# A nanobody against a PqqD family protein

A phenylalanine marks this site on a PqqD family protein from *Microvenator marinus*. It sits on a strand whose backbone is open to hydrogen bonding, beside a helix that offers both greasy and charged side chains.

The target sequence, possibly a single domain of the protein, is: MLTLKLVLSKHTVIEWFDERVVLLNAQNGRVFELNPTAALMWDKLQTNPSLAAEFLVKNGYSHDEAVGLIGEFVDHLLDAGLVEK

The starting nanobody (VHH) is: QVQLQESGGGLVQPGGSLRLSCAASGSVSAISVTGWYRQAPGKQRELVAAITSGGSTKYADSVKGRFTISRDNAKNTVYLQMNSLKPEDTAVYYCTADLARLGIRYWGQGTQVTVSS

Residues are numbered sequentially along each chain, without an antibody numbering scheme. All structures and effects on binding described here come from computational prediction, not laboratory measurement.

The binder engages mainly through its third variable loop, CDR3. Binder Gly103, Arg105 and the adjoining framework Trp107 form backbone hydrogen bonds with target Asn35, Glu33 and Val31, respectively. Binder Ile104 and Tyr106 rest on that phenylalanine, target Phe32, while binder Leu99, Arg101 and Leu102 face the helix carrying target Glu72 and His76. Each variant is compared with its parent, the best design up to that point.

## Along the target strand

The first variant, p.Arg105Tyr, ranks far worse than the starting design. Binder Arg105 pairs its backbone with target Glu33 and lays its side chain against that residue. With tyrosine, the model finds no reliable arrangement of the complex. A neutral ring may be a poor substitute for a flexible, positive side chain beside a glutamate.

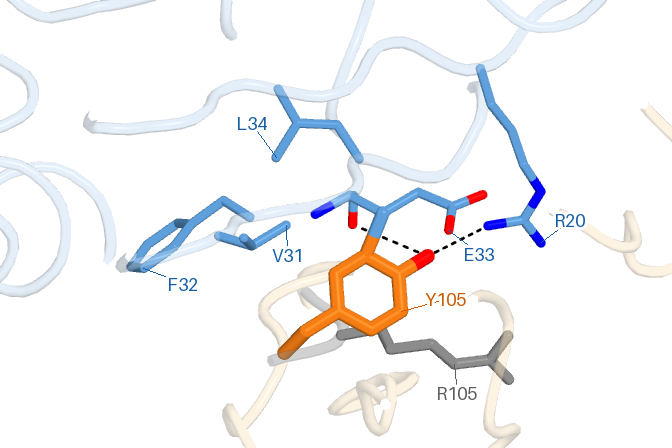
The p.Arg105Tyr replacement near target Val31, Phe32 and Glu33, with the old side chain gray, the new one orange and target residues blue. Dashes in these pictures mark polar contacts in a single prediction; the text counts only contacts that most of the models share.

With p.Arg101Tyr + p.Tyr106Phe, predicted binding is much weaker. In the parent, binder Arg101 forms a salt bridge with target Glu72, and Tyr106 lies against target Phe32 and His76, hydrogen bonding to the latter. The replacements remove both the charge and the hydroxyl at position 106. The docking becomes uncertain, and the two effects cannot be separated.

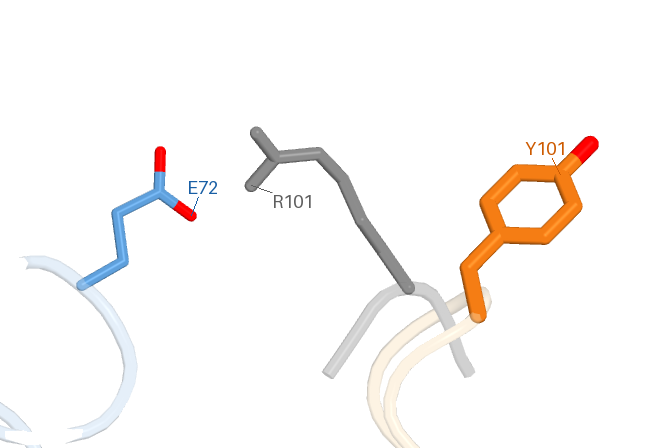
The p.Arg101Tyr replacement beside target Glu72, with the variant laid onto the parent's pose.

The single replacement p.Tyr106Met is predicted to stabilize the complex, and this variant becomes the parent. Methionine keeps the contact with target Phe32 but gives up both the packing and the hydrogen bond to target His76. Nearby, binder Leu102 gains contact with target Phe73, while Ile104 loses His76. A slimmer, flexible side chain may let the loop settle differently against the helix. Evidently the tyrosine's hydrogen bond is dispensable in the model.

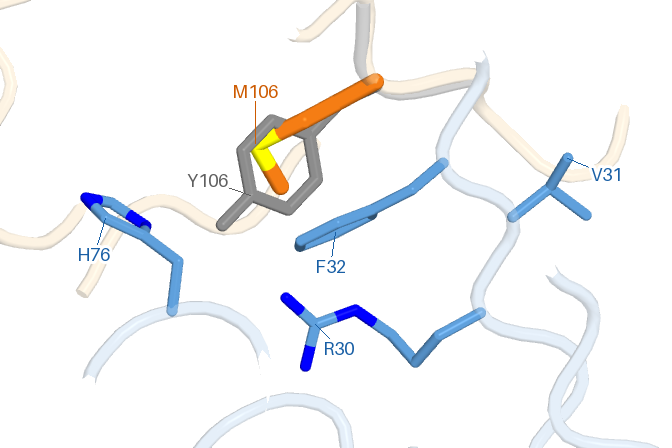
The p.Tyr106Met replacement with target Arg30, Val31, Phe32 and His76.

## Between strand and helix

The modelled interaction gets much weaker with p.Leu99Lys + p.Ile104Ser. Binder Leu99 normally leans on target His76, and Ile104 fits against target Phe32, Leu34 and Phe73. The variant has no dependable pose. Serine would leave that hydrophobic patch poorly filled, and lysine brings charge to a packing position, so either could be responsible.

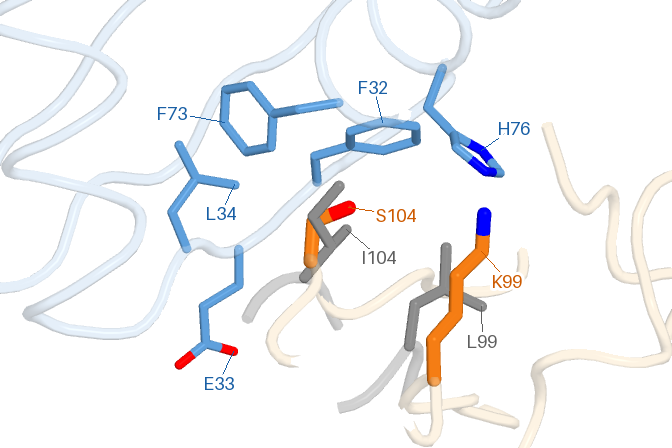
The p.Leu99Lys + p.Ile104Ser variant laid onto the parent's pose, with target Phe32, Leu34, Phe73 and His76.

Next, p.Gly103Tyr ranks far worse. Binder Gly103 makes its hydrogen bond to target Asn35 through the backbone, which tyrosine also possesses, yet the model can no longer place the binder with confidence. Glycine needs little room and adopts backbone angles that are costly for other residues. Either property could matter here.

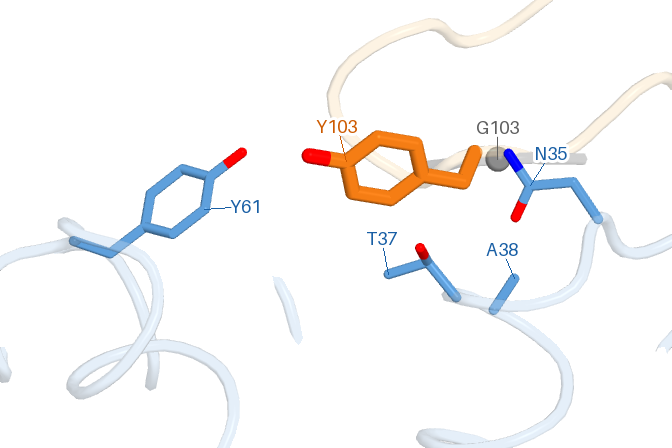
The p.Gly103Tyr replacement near target Asn35, Thr37, Ala38 and Tyr61.

For p.Arg101Tyr + p.Leu102Phe, predicted binding is far weaker. In this parent, binder Leu102 nestles among target Leu69, Glu72, Phe73 and His76, next to the Arg101 salt bridge. No convincing complex emerges with rings at both positions. Lost charge and added bulk are both plausible causes.

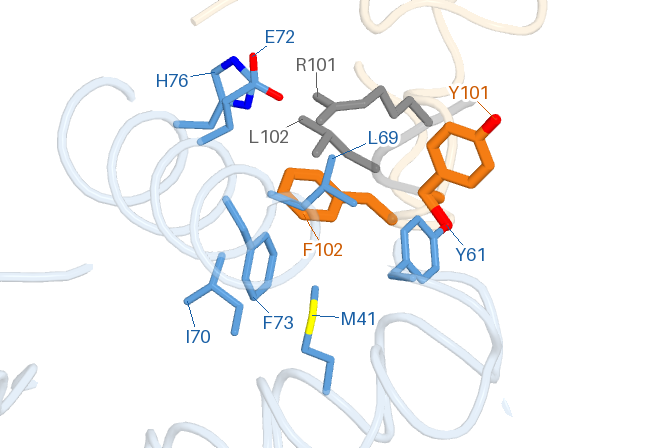
The p.Arg101Tyr + p.Leu102Phe replacements with target Leu69, Glu72, Phe73 and His76.

The pair p.Leu102Ile + p.Arg105Leu is predicted to destabilize the complex greatly. Isoleucine branches closer to the backbone than leucine, which may spoil the fit against the target helix, while Leu105 removes a positive charge beside target Glu33. The binder's position is left unresolved, as is each replacement's share of the loss.

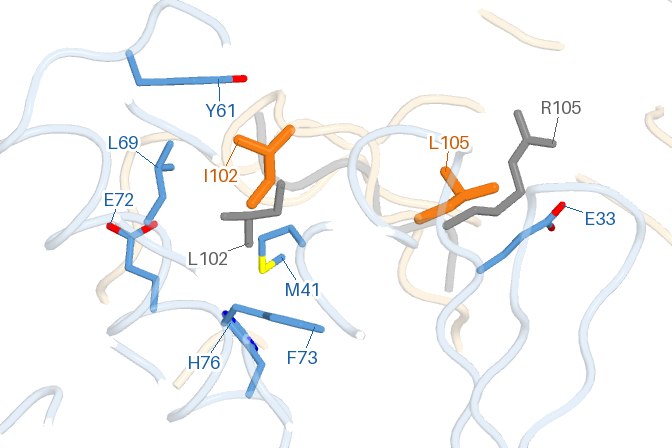
The p.Leu102Ile + p.Arg105Leu replacements with target Glu33, Leu69, Glu72, Phe73 and His76.

On its own, p.Ile104Leu ranks worse than the parent. Leucine still touches target Phe32 and now reaches His76, but it loses target Leu34 and Phe73. Binder Leu102 also loses Phe73, although Arg101 picks up target Leu69. Since the two isomers are equally large and similarly greasy, shape is the likely explanation: isoleucine seems better suited to the space between strand and helix.

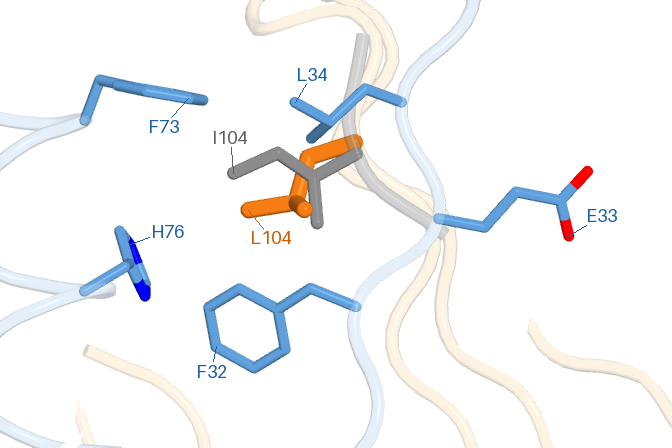
The p.Ile104Leu replacement with target Phe32, Leu34, Phe73 and His76.

## The CDR3 turn and its flanks

With p.Gly103Asp, the modelled interaction becomes far weaker. The parent's backbone bond to target Asn35 gives way to an uncertain docking. Aspartate is much smaller than tyrosine, which suggests that the difficulty at binder position 103 extends beyond large rings.

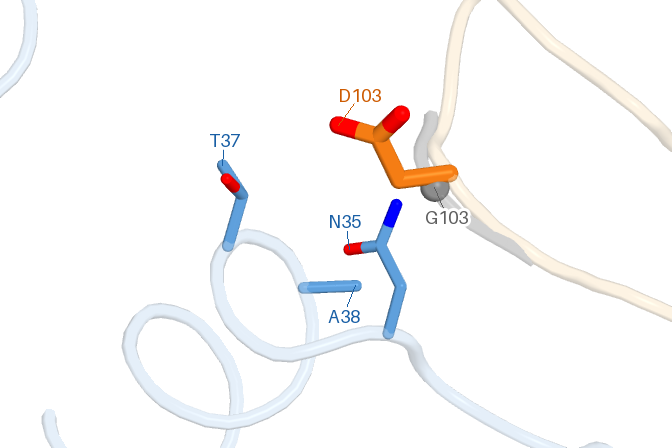
The p.Gly103Asp replacement near target Asn35, Thr37 and Ala38.

The variant p.Leu102Pro + p.Gly103Ser ranks far below the parent. Proline would restrict the backbone and shorten the side chain that reaches the target helix, while serine replaces the flexible glycine facing target Asn35. The model settles on no clear pose, and either change could have distorted the turn.

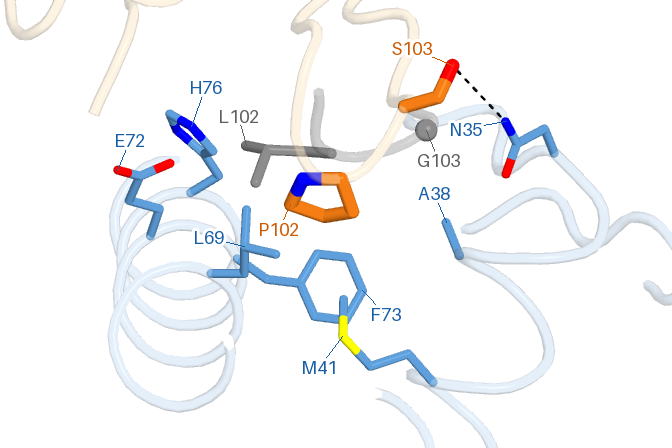
The p.Leu102Pro + p.Gly103Ser replacements with target Asn35, Leu69, Glu72, Phe73 and His76.

Combining p.Leu102His + p.Arg105Asn makes predicted binding much weaker. Histidine puts a polar ring where leucine meets target Leu69 and Phe73, and asparagine offers target Glu33 a short, neutral neighbour. These are possible reasons only, since the variant yields no trustworthy contacts to inspect.

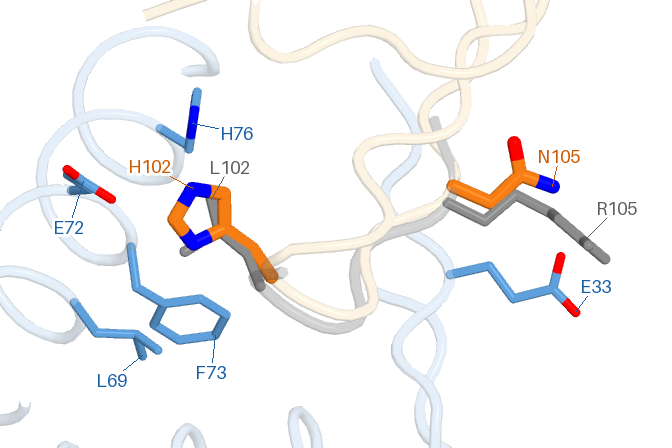
The p.Leu102His + p.Arg105Asn replacements with target Glu33, Leu69, Glu72, Phe73 and His76.

Under p.Leu102Met + p.Gly103Asp, the complex is predicted to be far less stable. Methionine could in principle supply leucine's hydrophobic contact with the target helix, but the binder again has no well-defined placement. Because Asp103 alone has the same effect, this variant says little about Met102.

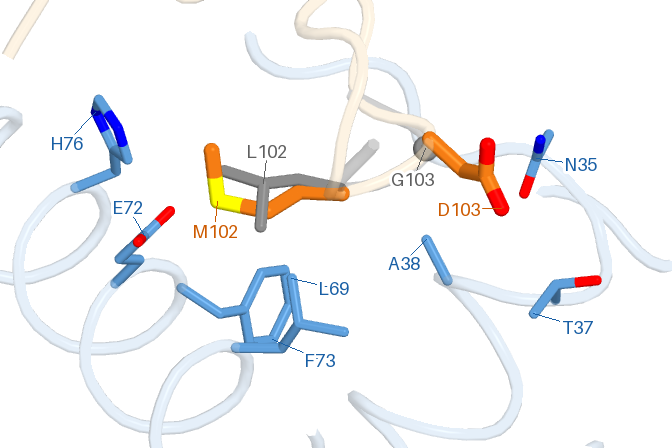
The p.Leu102Met + p.Gly103Asp replacements with target Asn35, Thr37, Leu69, Phe73 and His76.

The ranking for p.Arg101Tyr + p.Ile104Val is far worse. Valine keeps isoleucine's branching but has one carbon fewer to offer target Phe32, Leu34 and Phe73, and tyrosine cannot form the salt bridge to target Glu72. The pose is unreliable. Tyr101 is common to several poorly ranked variants, but always with a second replacement.

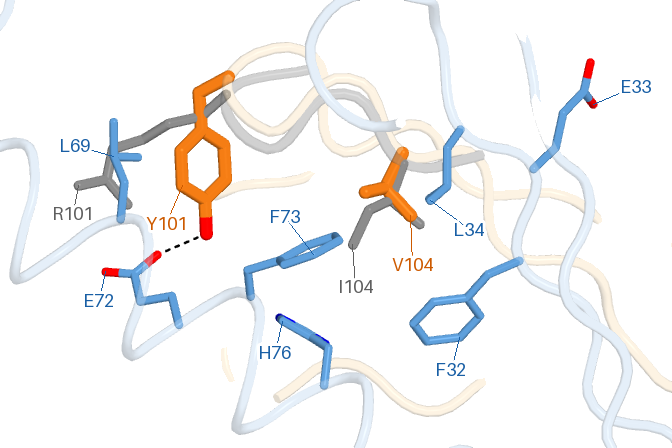
The p.Arg101Tyr + p.Ile104Val replacements with target Phe32, Leu34, Glu72 and Phe73.

Made alone, p.Arg101Val leaves predicted binding far weaker. The salt bridge to target Glu72 disappears, and valine only grazes target Leu69. Binder Leu102 loses its own contact with Leu69, and binder Val2 loses a backbone hydrogen bond to target Arg30. The long, charged arginine therefore seems to help seat the whole binder, a reading that also fits the Tyr101 variants.

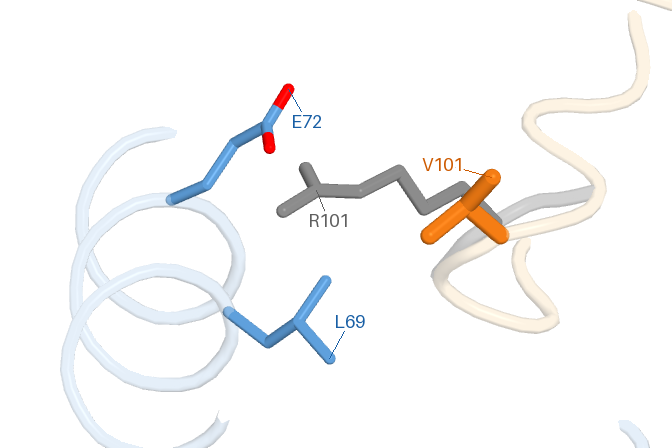
The p.Arg101Val replacement beside target Leu69 and Glu72.

For p.Leu102Gln + p.Gly103Lys, the modelled interaction is much weaker. Gln102 hydrogen bonds to target Glu72 and still lies against Glu72, Phe73 and His76, though no longer Leu69. Lys103 keeps the backbone bond to target Asn35 and adds packing on Asn35 and Thr37. These contacts do not readily explain so large a loss. A side chain can evidently be fitted at position 103, but perhaps with strain, and burying the polar glutamine may carry its own cost.

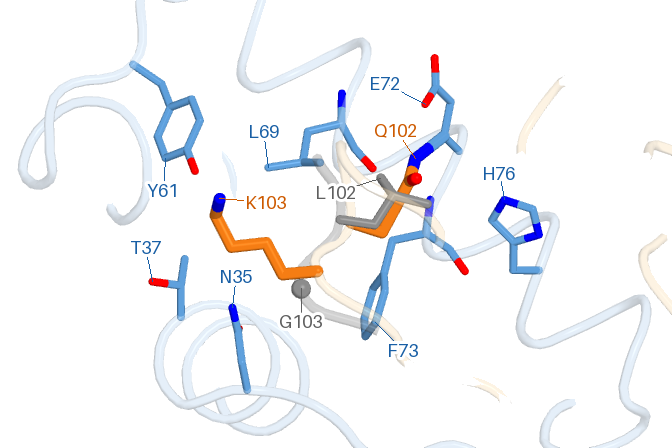
The p.Leu102Gln + p.Gly103Lys replacements with target Asn35, Thr37, Leu69, Glu72 and Phe73.

The replacement p.Gly103Gln ranks far worse, and the model cannot firmly locate the binder against target Asn35 or the rest of the site. Aromatic, acidic and neutral polar residues now give the same result as single replacements, which points to a preference for glycine itself.

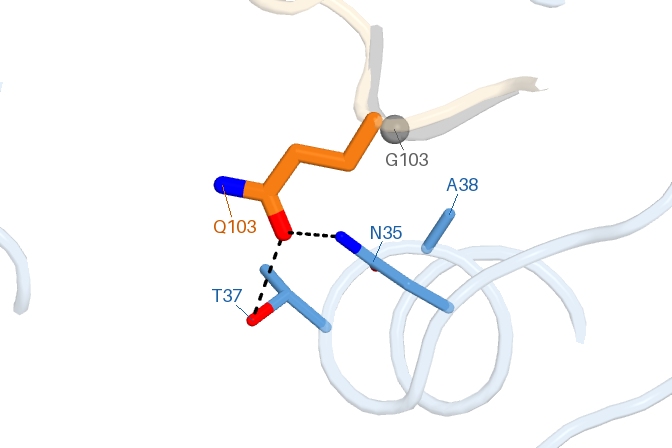
The p.Gly103Gln replacement near target Asn35, Thr37 and Ala38.

## CDR1 and the strand-pairing segment

In the binder's CDR1, p.Val33Ala + p.Thr34Ile makes predicted binding stronger, and the variant becomes the parent, retaining Met106. Neither position has a steady contact with the target before or after, so contacts do not explain the gain. A smaller residue at 33 and a more hydrophobic one at 34 might alter the nanobody's internal packing or its support for CDR3. Neither replacement can be credited alone.

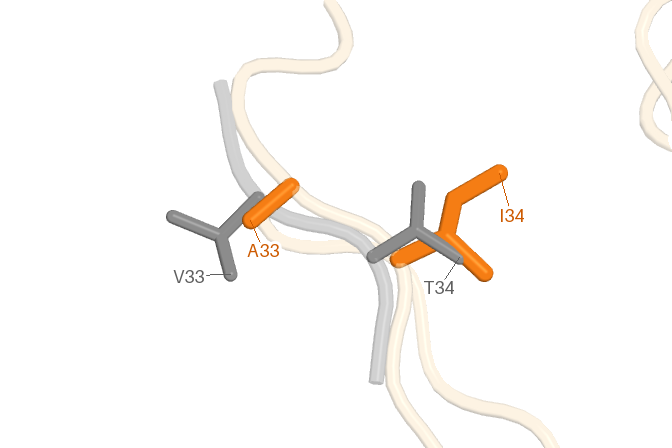
The p.Val33Ala + p.Thr34Ile replacements, with no target residue close enough to be drawn.

In this new parent, p.Gly103Asp is predicted to destabilize the complex severely. Glycine's backbone bond to target Asn35 is again exchanged for an ill-defined pose. The CDR1 changes do not appear to relax the demands on the turn.

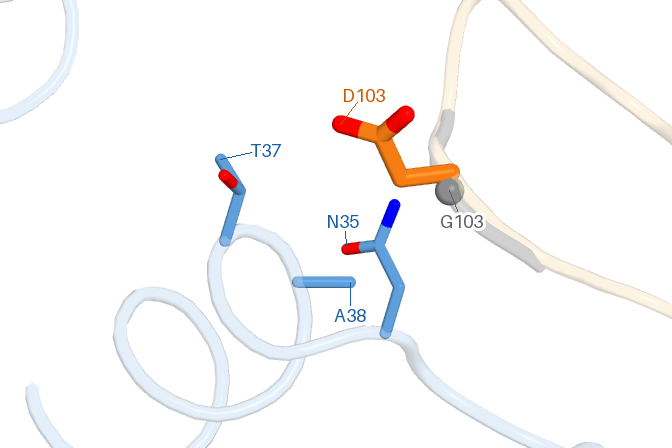
The p.Gly103Asp replacement in the CDR1-modified parent, near target Asn35, Thr37 and Ala38.

With p.Arg105Leu, predicted binding is weaker than the parent's. Leucine preserves the backbone bond to target Glu33 and rests against that residue, while binder framework Arg45 gains a salt bridge to it. The contacts alone would not suggest a loss. Arg105 may provide a favorable positive charge near the glutamate even without a salt bridge of its own, consistent with the tyrosine and asparagine variants.

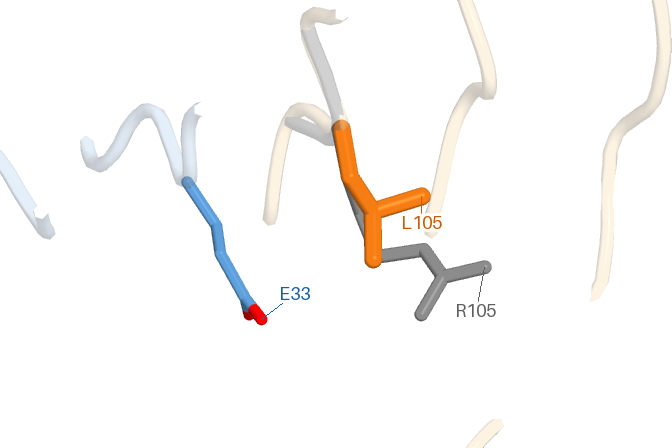
The p.Arg105Leu replacement beside target Glu33.

## The resulting complex

The best design carries p.Val33Ala + p.Thr34Ile + p.Tyr106Met. It ranks far better than the start, and its interface is predicted with confidence.

Its sequence is: QVQLQESGGGLVQPGGSLRLSCAASGSVSAISAIGWYRQAPGKQRELVAAITSGGSTKYADSVKGRFTISRDNAKNTVYLQMNSLKPEDTAVYYCTADLARLGIRMWGQGTQVTVSS

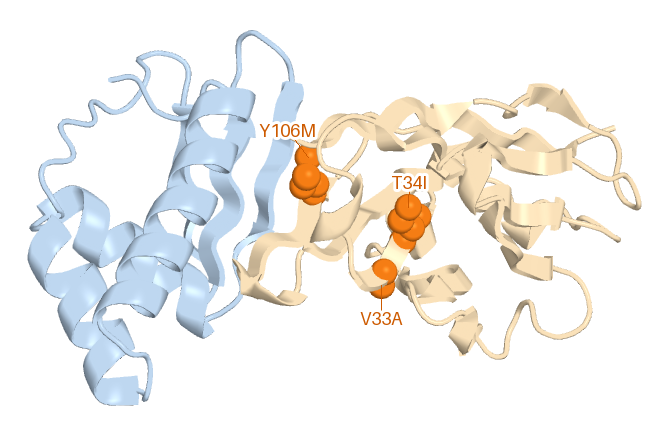
The whole final complex, with the target pale blue, the binder pale orange and the side chains that differ from the start as orange spheres.

## What this target wants from a binder

The predictions favor a binder that pairs its backbone with target Val31, Glu33 and Asn35, here through Trp107, Arg105 and Gly103. Glycine is strongly preferred at binder position 103. Arginine is preferred at 105, possibly for its charge, and at 101, where it bridges to target Glu72.

Between strand and helix, the predictions favor hydrophobic side chains of particular shapes. Binder Ile104 covers target Phe32, Leu34 and Phe73 better than leucine does, and methionine outranks tyrosine at 106, against Phe32. Binder Leu102 meets target Leu69, Glu72, Phe73 and His76, and Leu99 meets His76. Both leucines are worth keeping, although they are only ever replaced alongside another residue. At the rim, binder Gln1 and Val2 touch target Asp79 and Arg30, while away from the interface Ala33 and Ile34 are favored as a pair.

The changes to avoid, according to the model, are adding a side chain at 103, removing either CDR3 arginine, and reshaping the residue at 104. A new hydrogen bond or salt bridge does not by itself signal stronger predicted binding at this site.